Reshaping an antibody against a Tol-Pal thioesterase

The starting design is an antibody Fv, a paired heavy and light variable domain, and the modelling cannot say with confidence where it sits on its target, the Tol-Pal system-associated acyl-CoA thioesterase from Pseudomonadota. Nothing here is measured; all structures and effects on binding are predicted.

Target sequence: MLEYKLPIRVYIEDTDAGGIVYYVNYLKYFERARTELIRSMGVDKTAVMEDGSVFVVTSASIDYLLPARLDDEIVARATVIDAGGASIVFEQAVSRGDEILARGKVTAALTDGQTGRPKRMPVALRSALKAAVNSSEVTDDR

Starting design: VH: QVQLQESGPGLVKPSQTLSLTCSFSGFSSSVSLRGAGWIRQPSGKGLEWLAHILLLDGKVYNPSLKSRLTISKDTSKNQVSLKITSVTAADTAVYFCAHVRPGNLGIDYWGQGTLVTVSS VL: DIQMTQSTSSLSASVGDRVTITCRASQSIGIGLNWYQQKPGKAVKLLIYYADDLQSGVPSRFSGSGSGTDYTLTISSLQQEDFATYFCQQDYNQTFTFGQGTKLEIK

A model of the two together, with the target as the first chain:
């Protein structure tokens, strides 16, 4: 399984006057979790590949279930659930303890940083992502 | 059936280079698609992490030892290697190979360890 | 440089006891803390990751808690096979740092 959990403290800048997190800021929490997941795979730069390619979100869906509040300690999660020739599909959530506050899916595609056109992932990266999605790291092949 | 098997010289003279290898077997994919690391334990002492090499081949070294360490993968042999230069008696320890998962999910598989003694 | 401190190096307990082992980080590491069990002649075993997530195959009497700088491993009812040395380890900043270990001995 290819997943990352990012602890976040909710600061006043993320909240409205009532002290709850503005709904769009959950997408920023999702983005930070995806960034750290890619970093944990051993890349030097997470937003811009060495050849100038960038991952760009092409779709996002999110369900808002419970509010996060000022000073909450929340966890943003990103899990890779699929990888295509040019895209990665993430399942994402924000939780507070055992409570799910928000959940959704995000698709990011690799693009040429100069032209903005879609670009195929390097074979090594795509193979690593597909292997991580399709294998059980805990399943003993005994 | 998942197995990490360390191989080392057993005895190394001071000032020489210690070379260790770890063979991966029983995993569903080759070491080219996996992270690996090395941890050591001197007799009667705690665990000291040395280095790991991540899924996409990024390398991280213990800062106190970084100038002496080299970690690498050999995908054709399904192995991970560690070299430690300029060894001293302080490098005498049991050396463990470790499977390192992306996402910082801990070290889920360890080898049994191989003893390396640095002595004249 | 993140230092991990297990203030108790040795702990005596009896079968059936509730045991807690503590670990402190020199700076906030969030939930980036893992727990391991080491027995002589056995491979080191991962117990807990992300501070409180139980590794597959680990008995439910083991639990973890904490965030920030202070963490605990709890064994709710100690069994004979639980006498071992326990290590905490951080992986917050892509380095790994282990605590000194806490040896759990039979009383």
């Amino acid at each position: 399984m290819l997943e990352y959990k990012l602890p976040i403290r909710v600061y006043i800048e993320d909240t409205d006057a009532g002290g709850i997190v503005y709904y769009v800021n959950y997408l920023k929490y999702f983005e930070r979790a995806r960034t750290e997941l890619i970093r944990s795979m051993g890349v030097d730069k997470t937003a811009v590949m060495e050849d100038g390619s960038v991952f760009v979100v092409t779709s996002a869906s999110i369900d808002y279930l419970l509010p996060a509040r000022l000073d909450d300690e929340i966890v943003a999660r990103a899990t890779v659930i699929d990888a295509g020739g040019a895209s990665i599909v993430f399942e994402q959530a924000v939780s507070r303890g055992d409570e799910i506050l928000a959940r959704g899916k995000v698709t990011a595609a690799l693009t040429d940083g100069q032209t903005g056109r879609p670009k195929r992932m390097p074979v090594a990266l795509r193979s690593a992502l597909k292997a991580a999605v399709n294998s059980s790291e805990v399943t003993d092949d005994r | 059936q998942v197995q990490l098997q360390e191989s080392g010289p057993g005895l190394v003279k001071p000032s020489q280079t210690l070379s260790l290898t770890c063979s991966f077997s029983g995993f569903s994919s080759s070491v080219s698609l996996r992270g690996a690391g090395w941890i050591r334990q001197p007799s009667g002492k705690g665990l000291e992490w040395l280095a790991h090499i991540l899924l996409l081949d990024g390398k991280v070294y213990n800062p106190s030892l970084k100038s002496r360490l080299t970690i690498s993968k050999d995908t054709s042999k399904n192995q991970v290697s560690l070299k430690i230069t300029s060894v001293t008696a302080a490098d005498t320890a049991v050396y463990f190979c470790a499977h390192v998962r992306p996402g910082n999910l801990g070290i889920d598989y360890w080898g049994q360890g191989t003893l390396v003694t640095v002595s004249s | 440089d993140i230092q991990m401190t297990q203030s108790t190096s040795s702990l005596s307990a009896s079968v059936g006891d509730r045991v807690t082992i503590t670990c402190r980080a020199s700076q906030s590491i969030g939930i980036g803390l893992n727990w391991y069990q080491q027995k002589p002649g056995k491979a080191v075993k991962l117990l807990i990751y992300y501070a409180d997530d139980l590794q597959s195959g680990v008995p439910s009497r083991f639990s973890g808690s904490g965030s920030g700088t202070d963490y605990t491993l709890t064994i709710s009812s100690l069994q004979q096979e639980d006498f071992a040395t326990y290590f905490c380890q951080q992986d917050y900043n892509q380095t790994f740092t282990f605590g000194q270990g806490t040896k759990l001995e039979i009383k």

Antibody residues are marked HC for the heavy chain or LC for the light chain and are numbered sequentially along each chain. Residues without a chain label belong to the target. Each mutant is made from, and compared with, the best design so far, called the parent.

Swap in HC P102S, in CDR-H3, and the antibody ends up a weaker predicted binder. Proline restricts the backbone while serine leaves it freer, so the replacement may loosen the loop. Neither version has a reliable placement on the target, so contacts cannot confirm this. The starting design remains the parent.

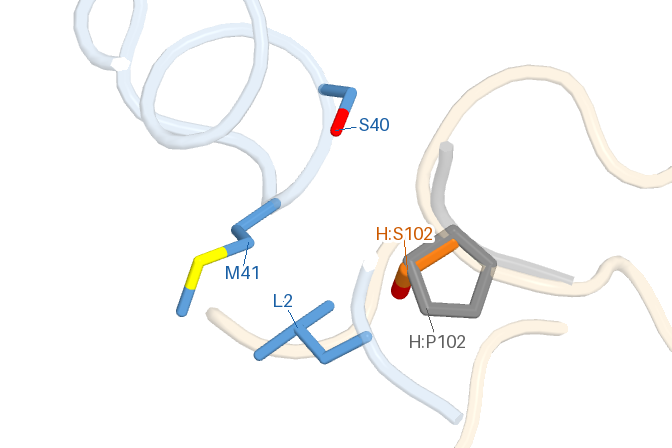
HC P102S, with the old side chain in gray, the new one in orange, and target residues L2, S40 and M41 in blue. The close-ups each come from a single predicted structure, whose polar contacts are dashed; some don't hold up in repeat predictions, and the text doesn't count them.

Predicted affinity following HC L54I, in CDR-H2, turns out lower. Leucine and isoleucine are the same size and similarly hydrophobic, but isoleucine branches right next to the backbone. That suggests shape matters here, although both poses are too uncertain to show how. Leucine stays.

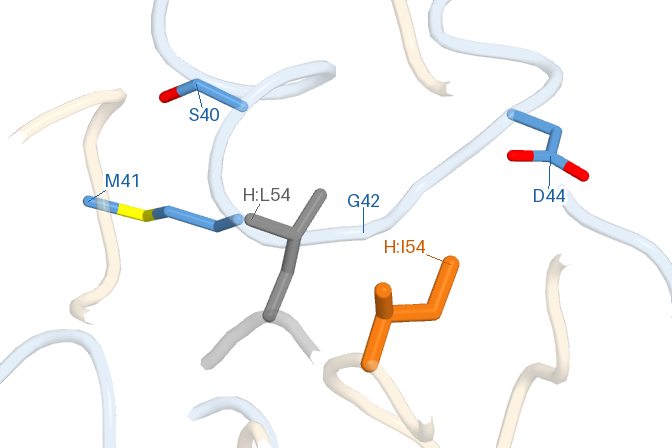
HC L54I with target residues S40, M41, G42 and D44.

As far as modelled binding goes, HC L55W, also in CDR-H2, is detrimental. Tryptophan offers more hydrophobic surface than leucine, but its broad, rigid ring may be hard to accommodate. There is still no dependable pose against which to check that idea, and the replacement is dropped.

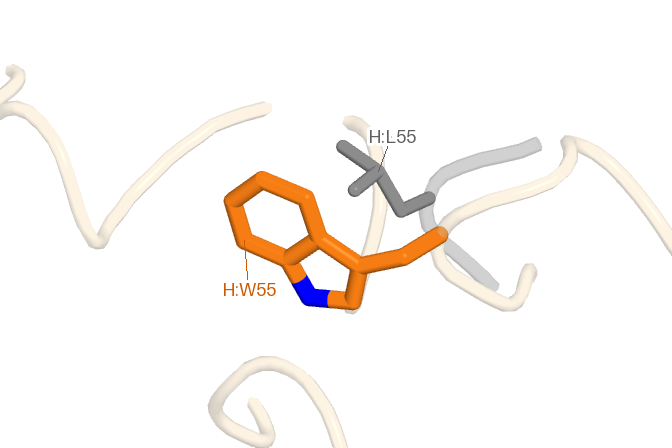
HC L55W, with the parent laid onto the mutant's pose and no target residue near enough to draw.

The mutant HC Y109N, at the end of CDR-H3, is classed as affinity-reducing in the prediction. Trading an aromatic ring for a small polar amide may remove some support from the base of the loop. With neither antibody placed confidently on the target, contacts offer no explanation. The parent keeps its tyrosine.

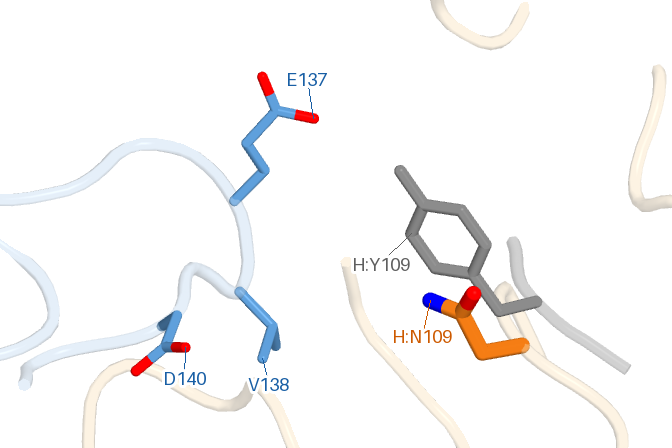
HC Y109N with target residues E137, V138 and D140.

When HC L55V is applied in CDR-H2, binding is expected to strengthen. Where the parent has no settled placement, this antibody has one, with the backbone of HC V55 hydrogen-bonded to the backbone of M41 in a target helix. Because the bond uses main-chain atoms, valine's contribution is probably indirect: a compact side chain may let the loop approach more closely, which would also fit the poorer result with tryptophan. This mutant becomes the parent.

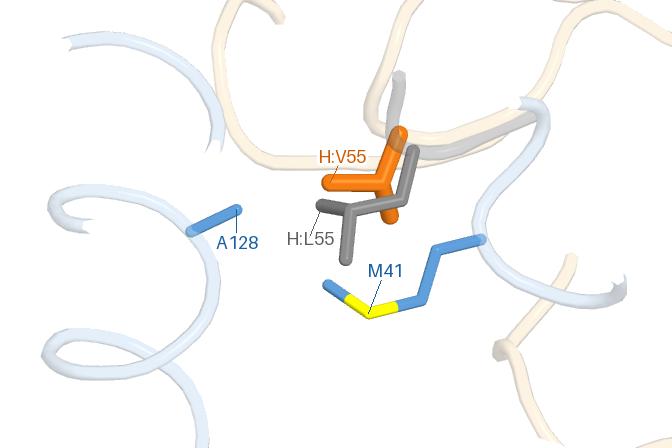
HC L55V with target residues M41 and A128.

Swap in HC D57L, further along CDR-H2, and the result is a far weaker predicted binder. The parent's aspartate only grazes target G42, yet with leucine the antibody can no longer be placed reliably. So light a contact does not explain so large a loss. Aspartate often stabilizes turns and is comfortable in water, and leucine may serve the loop poorly on both counts. The aspartate is kept.

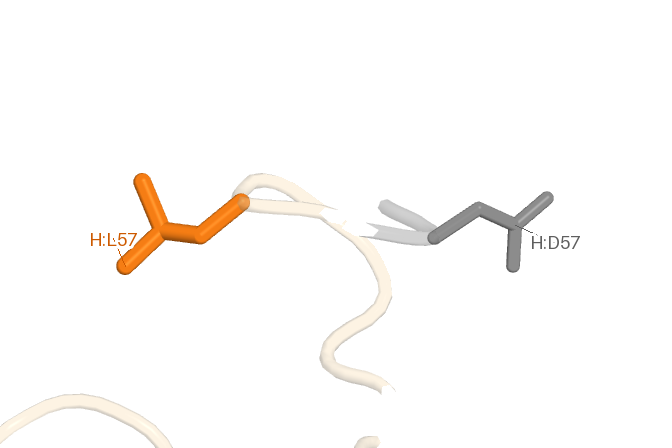
HC D57L, with the parent superimposed on the mutant's pose and no target residue within drawing distance.

Computed affinity following LC Y50F, in CDR-L2, turns out much lower. In the parent, the tyrosine rests against K5 on a target strand and hydrogen-bonds to its backbone. Phenylalanine keeps the ring but lacks the hydroxyl, and the mutant has no trustworthy pose. The likely lesson is that the hydroxyl fixes the light chain against this strand in a way that ring packing alone cannot. Tyrosine stays.

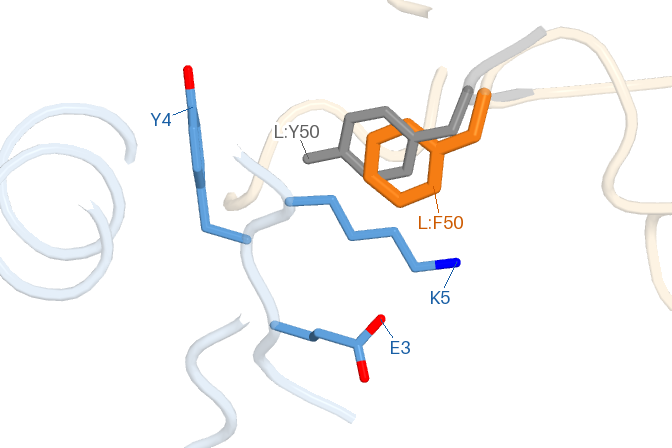
LC Y50F with target residues E3, Y4 and K5.

For predicted binding, HC L56D, back in CDR-H2, is strongly detrimental. The leucine nestles against target M41, V43 and L125, while its backbone hydrogen-bonds to that of M41. With aspartate, the pose becomes uncertain. These target side chains form a hydrophobic patch, where a carboxylate would presumably have to shed water without finding a charged partner in return. The parent is unchanged.

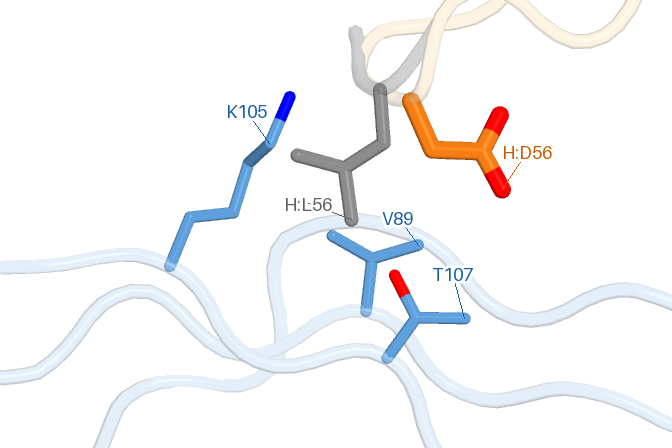
HC L56D, with the parent laid onto the mutant's pose and target residues V89, K105 and T107 drawn.

The mutant HC L54T, in the same loop, is predicted to be sharply affinity-reducing. The parent's leucine lies against target M41 and G42, whereas the threonine mutant finds no convincing placement. Threonine is shorter and more polar, and like isoleucine it branches beside the backbone. Although the two replacements are made in different parents, together they suggest that this spot favors leucine's particular shape and reach. Leucine is retained.

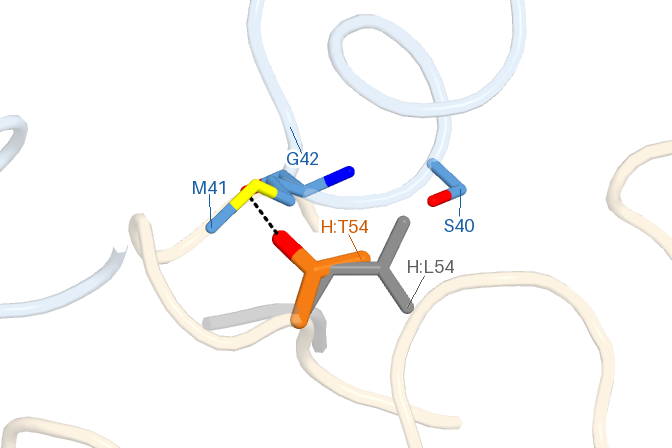
HC L54T with target residues S40, M41 and G42.

With HC L33A applied in CDR-H1, the hold on the target is expected to strengthen. Leucine touches S127, A128 and A131 along a target helix, and alanine keeps S127 and A128 while giving up A131. Meanwhile HC S28 gains a hydrogen bond to the backbone of target S136. This face of the helix is made of small residues, and a methyl group may sit against it more comfortably, letting the neighboring part of CDR-H1 settle in. HC L33A joins HC L55V in the parent.

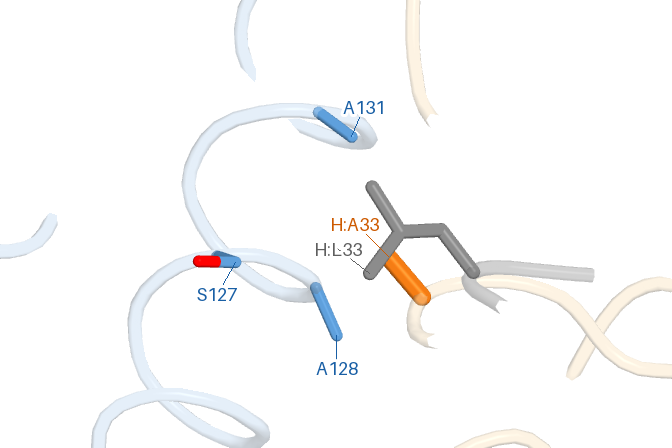
HC L33A with target residues S127, A128 and A131.

Put HC H99K at the base of CDR-H3 and the modelled antibody ends up a much weaker binder. The histidine has no consistent contact with the target, yet the lysine mutant lacks a reliable pose, so direct contacts do not account for the result. Histidine may help support the loop from within, a job for which a long, flexible, charged side chain could be ill suited. The replacement is discarded.

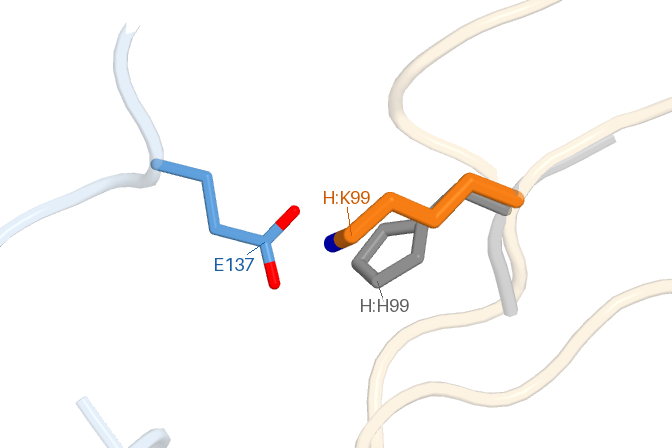
HC H99K with target residue E137.

Affinity following HC R34W, in CDR-H1, comes out far lower in the prediction. The arginine forms a salt bridge with E137, in a loop near the target's C-terminus. Tryptophan is also large, but it has no positive charge to offer the glutamate, and the mutant's placement is doubtful. Losing the charge pair is the simplest explanation, though the ring's bulk may contribute. Arginine stays.

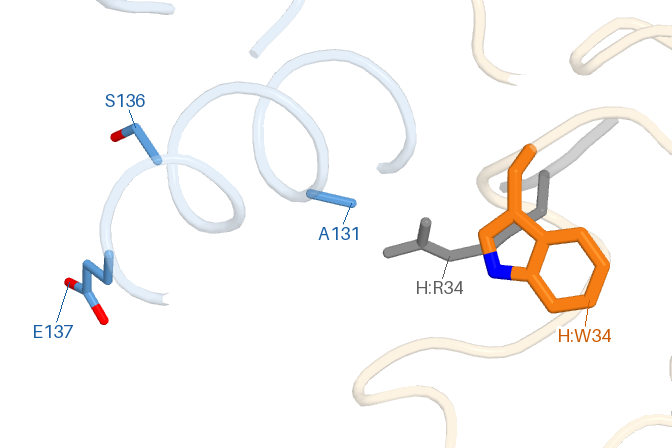
HC R34W with target residues A131, S136 and E137.

As far as binding the target goes, HC S29V, also in CDR-H1, is predicted to be highly detrimental. Serine and valine both merely brush target A131, and the visible changes lie elsewhere. HC S28 loses its hydrogen bond to the S136 backbone, and HC R34 loses its salt bridge with E137. A new hydrogen bond from HC N104 to the backbone of target K5 apparently does not compensate. The branched, nonpolar valine may shift CDR-H1 enough to pull its neighbors off their partners. The parent keeps its serine.

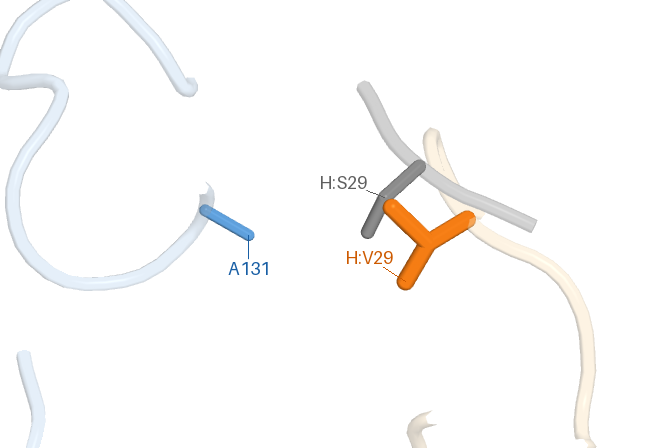
HC S29V with target residue A131.

The prediction puts LC G32F, in CDR-L1, in the affinity-enhancing class. Glycine makes no lasting contact, while phenylalanine lies against Y4 and P7 on the target's N-terminal strand. Tyrosine and proline both present ring surfaces that suit an aromatic partner, which plausibly explains the gain. The wider interface adjusts too: HC V55 now packs against target M41, and LC I31 loses contact with target V75. The replacement is carried forward.

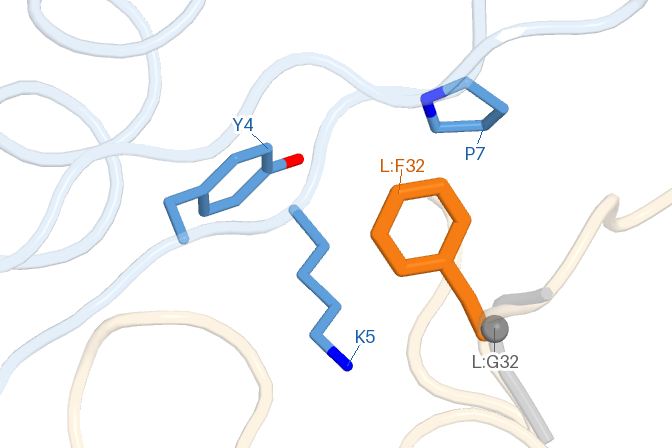
LC G32F with target residues Y4, K5 and P7.

The best design overall combines HC L33A, HC L55V and LC G32F. It is predicted to bind far better than the starting design, and its interface is modelled with moderate confidence.

Final design: VH: QVQLQESGPGLVKPSQTLSLTCSFSGFSSSVSARGAGWIRQPSGKGLEWLAHILVLDGKVYNPSLKSRLTISKDTSKNQVSLKITSVTAADTAVYFCAHVRPGNLGIDYWGQGTLVTVSS VL: DIQMTQSTSSLSASVGDRVTITCRASQSIGIFLNWYQQKPGKAVKLLIYYADDLQSGVPSRFSGSGSGTDYTLTISSLQQEDFATYFCQQDYNQTFTFGQGTKLEIK

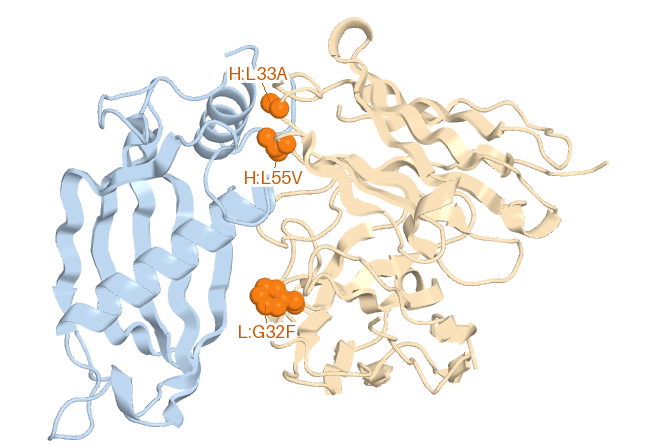
The whole final complex, with the target in pale blue, the antibody in pale orange, and the side chains of HC A33, HC V55 and LC F32 as orange spheres.

What the predictions favor against this target begins with a close fit between CDR-H2 and the surface around M41. HC V55 and HC L56 make main-chain hydrogen bonds with M41, and HC G58 makes one with G42. The preferred side chains are leucine at HC 54, a compact valine at HC 55, and a hydrophobic residue at HC 56, where leucine also reaches V43, A124 and L125. CDR-H3 adds to this patch, with HC P102 against L2 and M41 and the backbone of HC G103 hydrogen-bonded to S40.

In CDR-H1, the predictions favor a small residue at HC 33 facing S127 and A128, a positive charge at HC 34 for E137, and a hydrogen bond from HC S28 to the S136 backbone. Along the target's N-terminal strand they favor aromatics: LC F32 against Y4 and P7, and LC Y50 with its hydroxyl available to the K5 backbone. LC I31 adds nonpolar contact with P7 and LC D53 pairs with the charge of K5, though neither is tested by replacement.

The changes to avoid, on these predictions, are a negative charge at HC 56, a bulky ring at HC 55 or HC 34, branching next to the backbone at HC 54 or HC 29, and loss of the HC 102 proline, the HC 109 tyrosine or the LC 50 hydroxyl. HC S29, HC D57 and HC H99 also deserve caution: they make little or no contact with the target, yet the replacement tried at each carries a large predicted cost.